Q: An aromatic ring on a loop, a phenylalanine, stands out in this site on UPF0319 protein VV0948 from Vibrio vulnificus. The binder is a helical minibinder of 71 residues.

Target: ANLTLQKEITPQIVNGEGVTLQEVHNGNRIELKPGHNQIAVTIGQIVFEDGKRRKFDSQPLLLEFVAKPEQALTLEYGKFRTIDDAKKFENNPTVHLTDAQGNPVAFTMVQLYKGGLQGFRDYEREVADYNAQKAQKADSAPLVNHDPKAMDLKTAFKEMTRQEQQAFMQWAMQNLK

Starting binder: SDFADLYQDFLQMIRRFLPRYLEFARAGRASPDNPEFRRFMGQFERNMLQYMKQFEQLAELEAEDAAAQQQ

Folding the sequences together gives this model.
């Protein structure tokens, strides 16, 4: 099975394991096992606030659903334009999971909150904590598929100078200026 | 500008990432055999992906504004 994500949606966790860039095909598609899947995603948008275009990052949404073998699924949401609409989304998030024919696919969803503070969020830990609290029993982890590709990313980043980082960002933004 | 604001936010993410990466590297623990390092690099990768999508969105929105301004 596979899942195609609307371009504003970033996959974070699949079945307890953090998603790597190698696992994200064309920036928006991931592979799923047949049967039960649990995924955490975030929405990253630019929204309008007080005359400026600002970065908005959603709280993670944790979805659970059953995928059929070879099923192609799509996850979408209604884009919003303003910070006020983003706040409405955060108060009552709505997403749509559909099959290749456009029919709705059943899922459950919870929004994960982290009170307080700053710093990197550890979504793997947050999902693990949610599962432990829900099950009240032992944790379990699926097999990991990140070994050599994590080293490739480290090597690429280590080779970037400040000038290279700036050039990369300018290249990505070549339609802006 | 809006681009400069997003870029500064991105640089703050990089400033938080690099010292942690260097700690792994100096300790000889920046290895795929180290699950803590794998988790750390994964967090960076996913942050990068979301930033790249948002830079693309900003470029699209600024192009739309330029096209819409006719006066």
């Amino acid at each position: 099975a596979n899942l195609t994500l609307q371009k504003e949606i970033t996959p974070q966790i699949v079945n307890g394991e953090g998603v790597t860039l190698q696992e994200v095909h064309n920036g928006n598609r991931i592979e799923l096992k047949p049967g039960h899947n649990q995924i955490a995603v975030t929405i990253g948008q630019i929204v309008f606030e007080d005359g400026k275009r600002r970065k908005f990052d959603s709280q993670p949404l944790l979805l659970e659903f059953v995928a059929k073998p070879e099923q192609a699924l799509t996850l979408e949401y209604g884009k919003f334009r303003t910070i006020d609409d983003a706040k409405k989304f955060e108060n009552n998030p709505t997403v749509h999971l559909t099959d290749a024919q456009g029919n709705p696919v059943a899922f459950t969803m919870v929004q994960l909150y982290k009170g307080g503070l700053q710093g990197f969020r550890d979504y793997e830990r947050e999902v693990a904590d949610y599962n432990a609290q829900k099950a009240q029993k032992a944790d379990s982890a699926p097999l990991v598929n990140h070994d050599p590709k994590a080293m490739d990313l480290k090597t690429a980043f280590k080779e970037m100078t400040r000038q290279e980082q700036q050039a990369f960002m300018q290249w990505a933004m070549q339609n802006l200026k | 500008s809006d681009f400069a604001d997003l870029y500064q936010d991105f640089l703050q993410m990089i400033r938080r990432f690099l010292p942690r990466y260097l700690e792994f590297a100096r300790a000889g623990r920046a290895s795929p055999d180290n699950p803590e390092f794998r988790r750390f690099m994964g967090q960076f990768e996913r942050n990068m992906l979301q930033y790249m999508k948002q830079f693309e969105q900003l470029a699209e929105l600024e192009a739309e504004d330029a096209a819409a301004q006719q006066q």

How do they meet?

A: The binder's first helix reaches that residue, target Phe120, and the strand around target Arg53. Its second helix lies across strands bearing target Thr10, Gln12, Ile46 and Asp57. Every structure here is predicted, and every verdict on binding is computed from those models, not measured. Each variant is compared with its parent, the best design so far.

Q: What does D2N do, at the start of the first helix?

A: It gives a slight predicted gain and is carried forward. Binder Asp2 touches target Lys52 and forms a salt bridge with Arg53. Neutral Asn2 gives those up but still rests against Arg53 and hydrogen-bonds to its backbone. The charge seems dispensable, though the binder also shifts, which obscures the source of the gain.

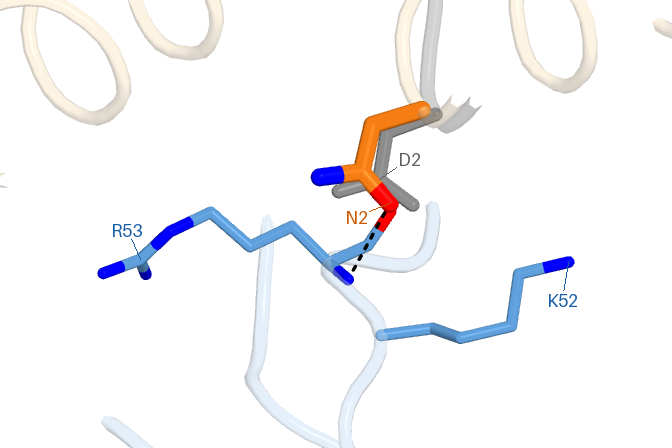
D2N beside target Lys52 and Arg53, with the old side chain gray, the new one orange and target residues blue. Only one of the repeated predictions is pictured each time, with dashes for its possible hydrogen bonds; the text counts only contacts that most of the models share.

Q: And R46H, in the second helix?

A: Predicted binding is greatly reduced. Binder Arg46 hydrogen-bonds to target Gln12 and to the backbones of Gln12 and Val19. Histidine instead bonds to the backbone of target Pro11 and lies against Val19, Thr20 and Leu21, with the binder repositioned. The short ring probably cannot match arginine's reach and spread of donors.

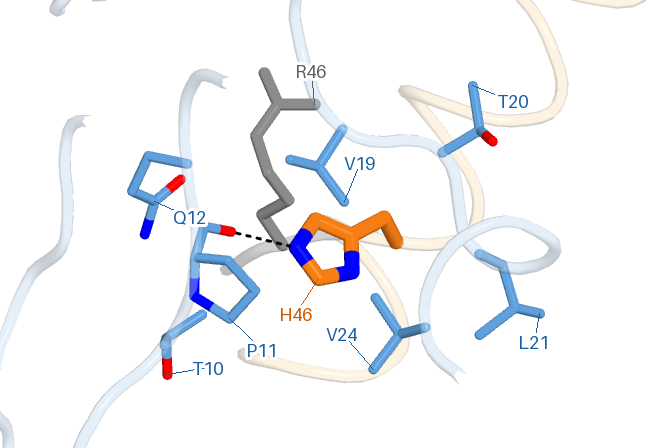
R46H with target Pro11, Gln12, Val19, Thr20 and Leu21.

Q: How about Q50K, a turn further along?

A: That is a large predicted loss. Binder Gln50 hydrogen-bonds to target Thr10, Thr42 and Asp57 and sits against Gly44. Lysine merely touches Asp57, without a salt bridge. Beyond the lost bonds, a long, positively charged side chain may fit this polar patch poorly.

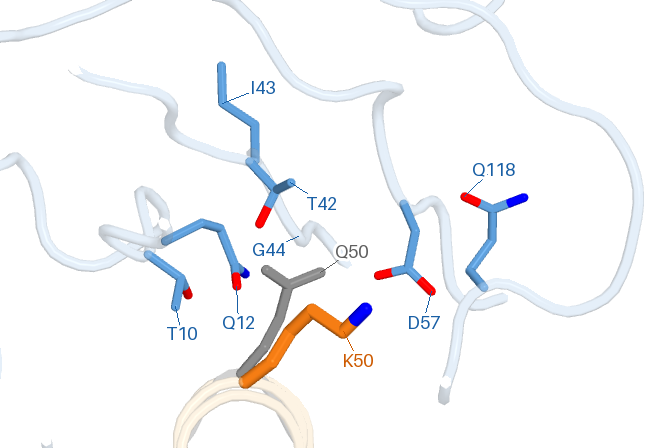
Q50K among target Thr10, Thr42, Gly44 and Asp57.

Q: What happens with N2D + Q54A + Q57M + D65E?

A: The combination is predicted to be damaging. Binder Gln54 hydrogen-bonds to target Lys55, Asp57 and the backbones of Gln45 and Phe56, whereas alanine only touches Lys55. Binder Gln57 bonds to the backbones of target Gly44 and Ile46, whereas methionine turns toward Lys7 and Glu8. Binder Asp2 regains a salt bridge with target Arg53, and binder Glu65 preserves one. Losing the amides is the likely cause, but no change is isolated.

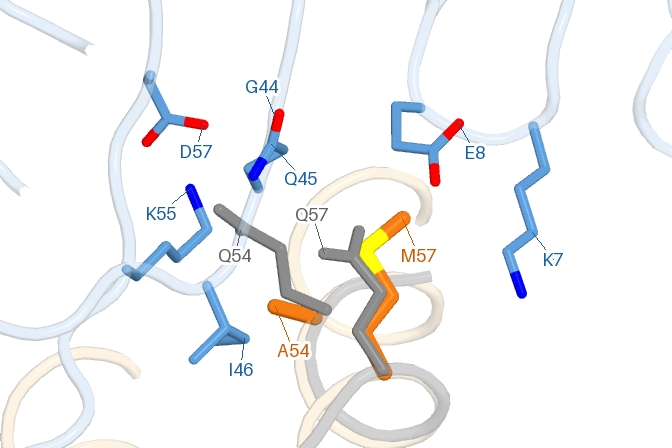
Q54A and Q57M with target Lys7, Glu8, Gly44, Ile46 and Lys55.

Q: And N2Y + Q50E + M52Q + Q54W?

A: Predicted binding is reduced. Binder Tyr2 spreads over target Ile46, Arg53 and Arg54, and its backbone partner switches from Arg53 to Lys55. Binder Glu50 hydrogen-bonds to target Gln12 and Thr42 but brings negative charge near Asp57. Binder Trp54 retains glutamine's bonds to the target backbone, losing those to the Lys55 and Asp57 side chains. Binder position 52 makes no lasting contact either way. Charge repulsion may contribute, but the blame cannot be assigned.

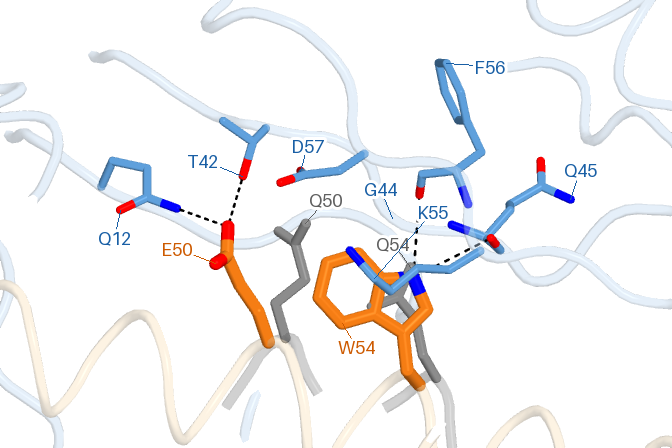
Q54W and Q50E with target Gln12, Thr42, Lys55 and Asp57.

Q: What about Q50N?

A: It is predicted to be tolerated, with no gain, so the parent stays. The shorter amide still hydrogen-bonds to target Asp57 but no longer to Thr10 or Thr42. This suggests the threonine bonds are dispensable when a neutral amide engages the aspartate.

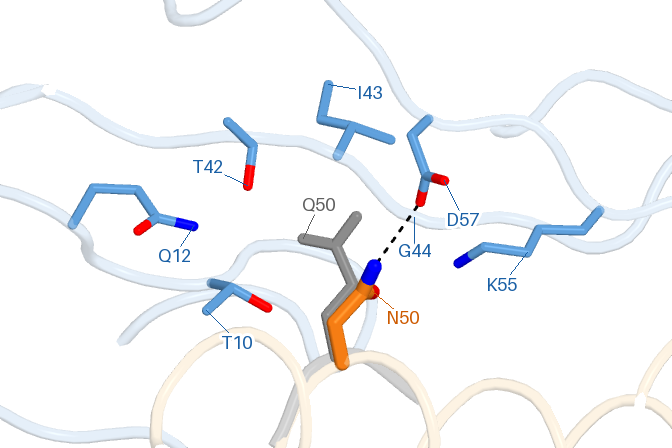
Q50N near target Thr10, Thr42 and Asp57.

Q: How does L49W fare, next door?

A: Predicted binding is improved, and Trp49 joins Asn2 in the parent. Leucine touches target Thr10 and Leu21, while the broader indole also covers Pro11 and Val24. Fuller coverage of this largely nonpolar patch plausibly helps in this setting, even as binder Arg39 loses its salt bridge to target Glu124.

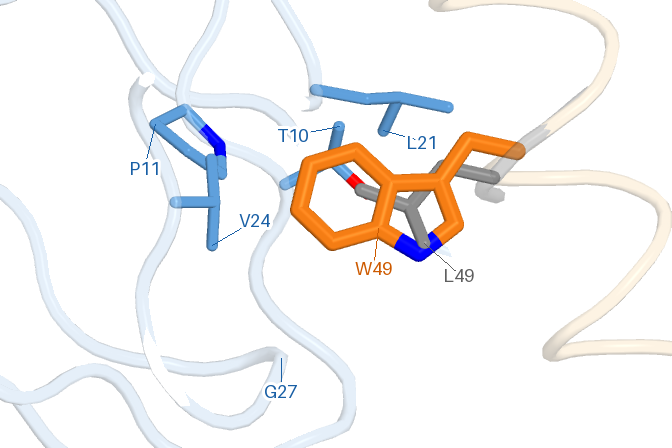
L49W against target Thr10, Pro11, Leu21 and Val24.

Q: What comes of M13Y + R16E + L22A + N47D?

A: Predicted binding is essentially unchanged, and the set is not kept. None of the replaced residues has a persistent target contact in the parent. In the first helix, Tyr13 now meets target Phe120, while binder Glu16 touches target Gly119 and bonds to the Phe120 backbone. Binder Ala22 stays clear, and Asp47 only grazes target Phe120. Contacts also appear with target Met160, Glu164 and Trp171, so a wider footprint need not mean a predicted gain.

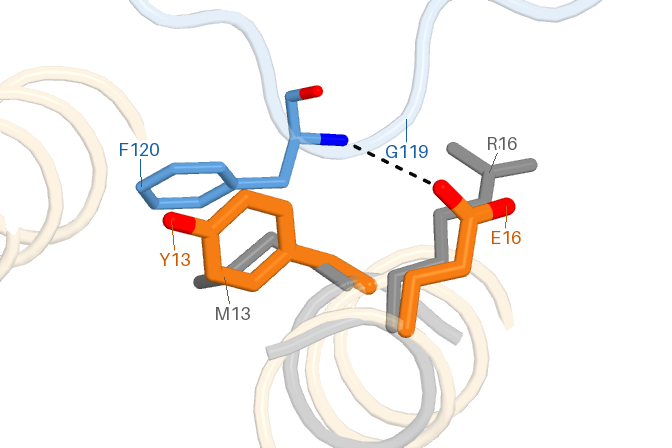
R16E and M13Y near target Gly119 and Phe120, with the old binder laid onto the new pose.

Q: And M13Y + R16E + P19Q + L22A?

A: This set is predicted to be slightly advantageous and becomes the parent. Binder Tyr13 lies against target Gly119 and Phe120 and hydrogen-bonds to the Gly119 backbone. Binder Asn47 gains a bond to that backbone too, and binder Glu16 touches the Phe120 of the target. Binder positions 19 and 22 make no stable contact, although removing a proline may steady the helix. The credit belongs to the group.

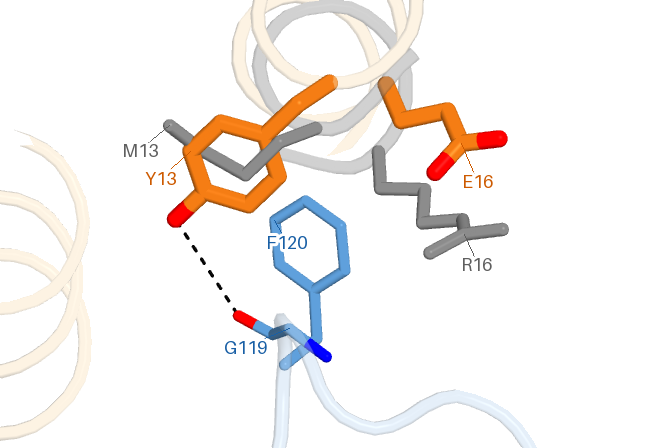
M13Y and R16E beside target Gly119 and Phe120.

Q: What does Y13I do to that parent?

A: It brings a predicted loss. Isoleucine has no sustained target contact, and binder Glu16 and Phe17 also let go of target Phe120. Tyrosine's long ring and hydroxyl appear to suit this loop, which offers both an aromatic partner and an accessible backbone.

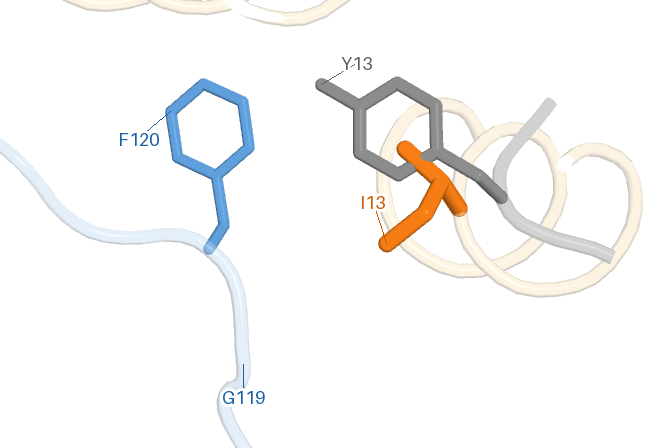
Y13I with target Gly119 and Phe120.

Q: And the reversal E16R?

A: It leaves predicted binding about level, so Glu16 stays in the binder. Either side chain rests against target Phe120. With opposite charges faring alike, the sign of the charge probably matters little here.

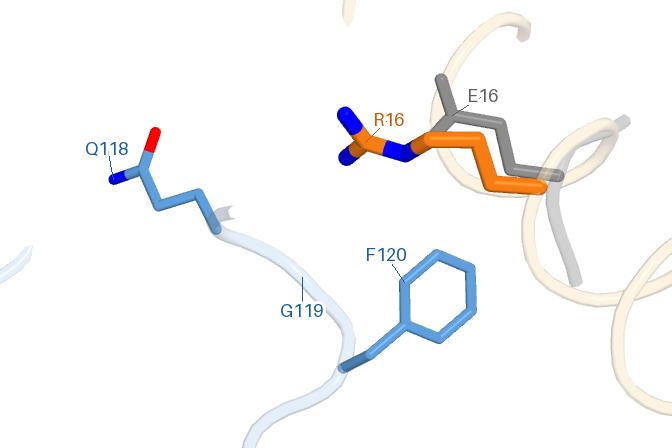
E16R near target Gln118, Gly119 and Phe120.

Q: What about N47D alone?

A: It is predicted to be tolerated, but is not adopted. Binder Asn47's hydrogen bond to the target Gly119 backbone gives way to a faint brush with Phe120. Meanwhile binder Phe40 and Gln43 replace Glu16 and Phe17 against that target residue. The loop seems able to settle in several comparable ways.

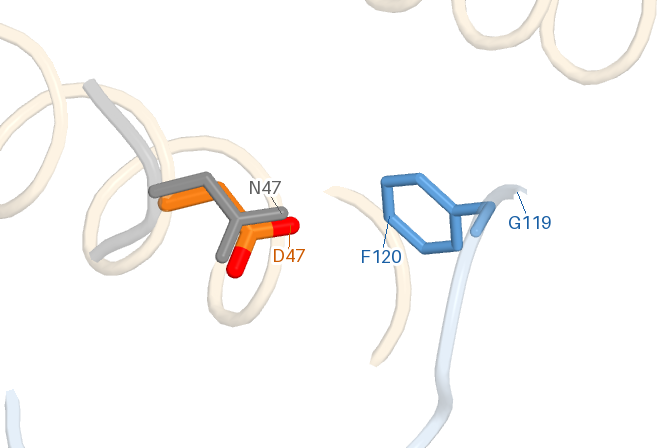
N47D beside target Gly119 and Phe120.

Q: How does W49F compare?

A: There is no clear predicted gain or loss, and the parent stands. The smaller ring keeps target Leu21 and meets Gly27, leaving Thr10, Pro11 and Val24. The binder's first helix also picks up target Ala172 and Leu176, so the comparison involves more than ring size.

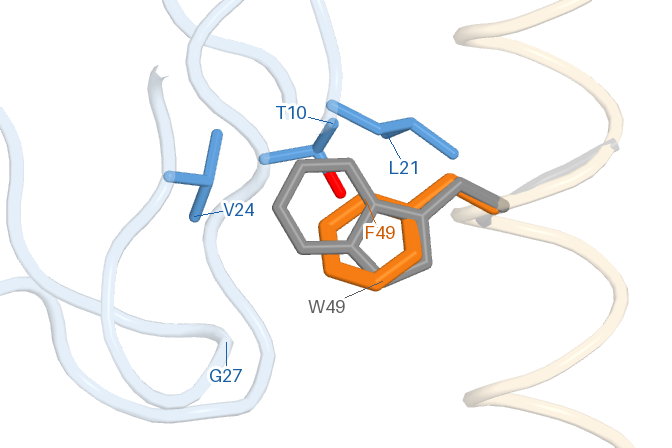
W49F with target Thr10, Leu21, Val24 and Gly27, with the old binder laid onto the new pose.

Q: And going back to leucine, W49L?

A: Predicted binding is about unchanged, and the binder keeps Trp49. Leucine holds target Thr10 and Leu21 and gives up Pro11 and Val24. Tryptophan's earlier advantage therefore seems to depend on the surrounding sequence, and the contacts do not explain why.

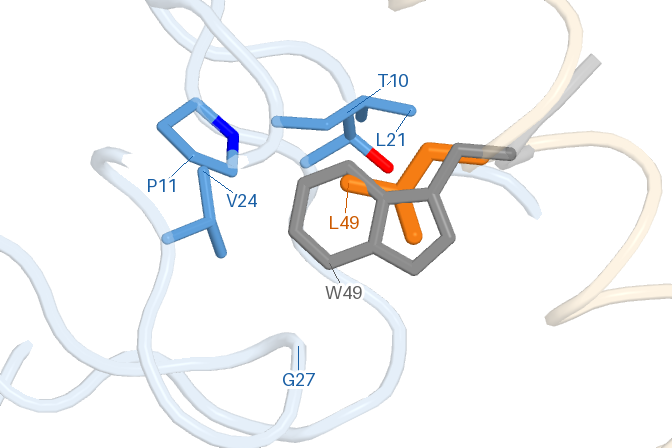
W49L against target Thr10, Pro11, Leu21 and Val24.

Q: What of Q8L + N34D + Q50E + Q54W?

A: Together they are predicted to be tolerated, without displacing the parent. Binder position 8 and loop position 34 stay off the interface. Binder Glu50 again bonds to target Gln12 and Thr42 close to the like-charged Asp57. Binder Trp54 covers target Gly44 to Ile46 and Lys55 to Asp57, preserving the backbone bonds. The same pair appears in an earlier predicted loss, so its effect may depend on the parent or the accompanying changes.

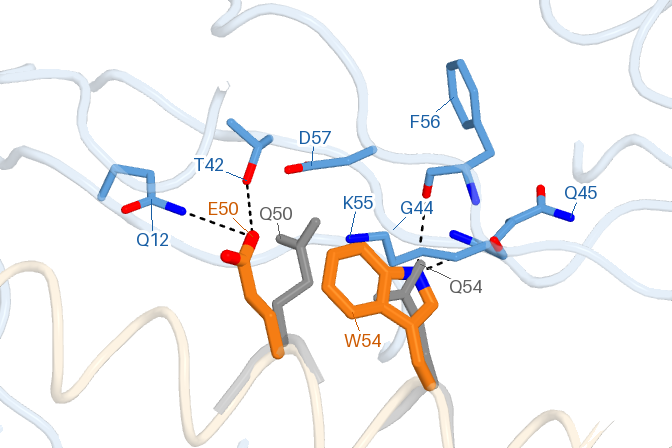
Q54W and Q50E among target Gln12, Thr42, Gln45, Phe56 and Asp57.

Q: And N2S + Y7F + N47D + W49L?

A: This variant is predicted to be damaging. Binder Ser2 keeps asparagine's contacts with target Arg53, and binder position 7 has no lasting contact before or after. Binder Asp47 loses the bond to target Gly119, and binder Leu49 touches only target Leu21. N47D and W49L are each neutral alone, so small costs may add up, or the other changes may matter in ways the contacts miss.

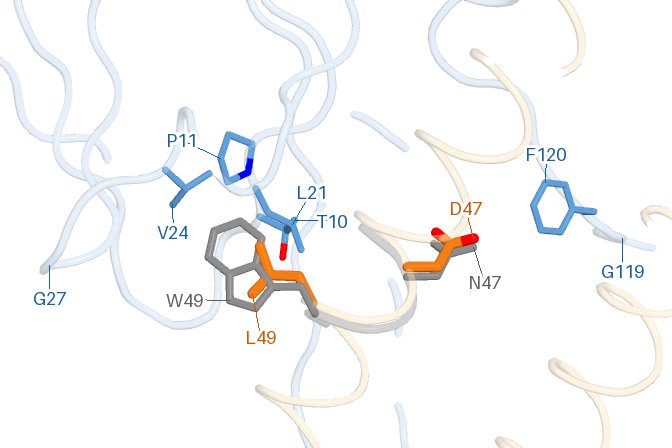
W49L and N47D with target Pro11, Leu21, Val24, Gly119 and Phe120.

Q: What does Y51Q do in the second helix?

A: Predicted binding holds steady, and the parent is retained. Binder Tyr51 leans on target Lys55, which glutamine scarcely reaches. That ring contact seems to contribute little, or rearrangements elsewhere offset its loss.

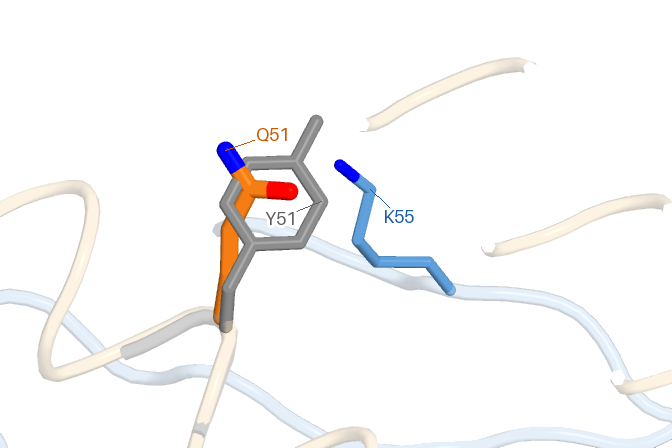
Y51Q beside target Lys55.

Q: And Q50S?

A: The result is a slight predicted loss. Serine lacks glutamine's hydrogen bonds to target Thr10, Thr42 and Asp57, and only skims the aspartate. Binder Gln54 also loses its bond to the target Gln45 backbone. Serine is probably too short, though easier to accommodate than lysine.

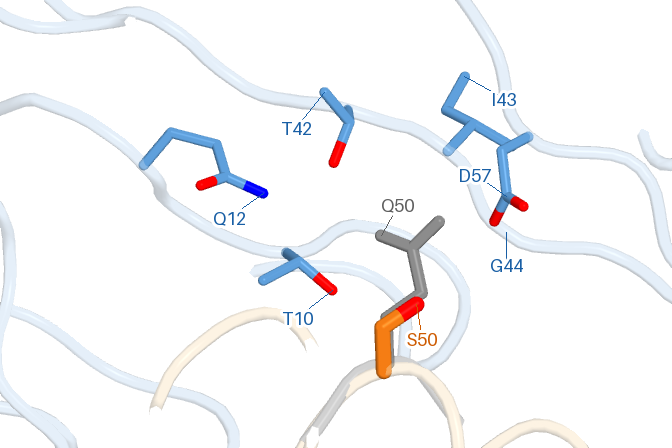
Q50S near target Thr10, Thr42, Gly44 and Asp57.

Q: Which design comes out best overall?

A: The one carrying D2N + M13Y + R16E + P19Q + L22A + L49W. Its predicted binding is greatly improved over the start, and its interface is modelled with confidence.

Final binder: SNFADLYQDFLQYIREFLQRYAEFARAGRASPDNPEFRRFMGQFERNMWQYMKQFEQLAELEAEDAAAQQQ

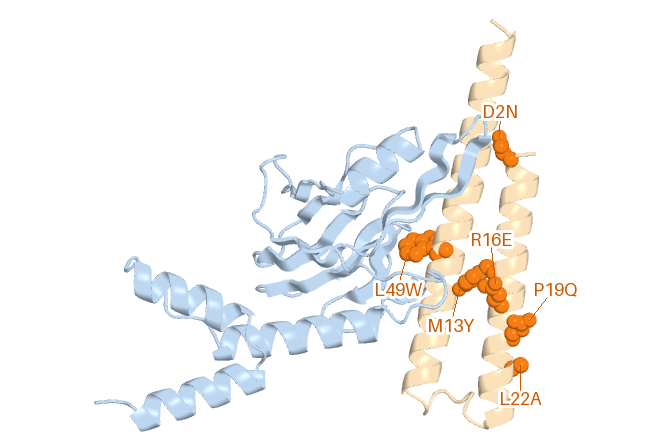
The whole final complex, with the target pale blue, the binder pale orange and side chains that differ from the start as orange spheres.

Q: So what does this target want from a binder?

A: The predictions favor a helix that lays hydrogen-bonding side chains across the target's strands. Binder Arg46 reaches target Gln12 and Val19, and a neutral amide at binder position 50, glutamine or asparagine, engages target Asp57. Binder Gln54 and Gln57 bond to the target backbone, though their value is inferred only from combined changes, and tryptophan at 54 can be tolerated.

Around that core, the predictions favor binder Tyr13 against target Gly119 and Phe120, and a hydrophobic residue at binder position 49 against target Leu21, with tryptophan ahead in only one setting. Asparagine is slightly preferred to aspartate at binder position 2, while positions 16, 47 and 51 accept the single changes tried.

They disfavor histidine at binder position 46 and lysine at 50 most strongly, then isoleucine at 13 and, mildly, serine at 50. They also argue for caution in removing the backbone bonds from positions 54 and 57 together, or in assuming that individually neutral changes stay neutral in a larger set.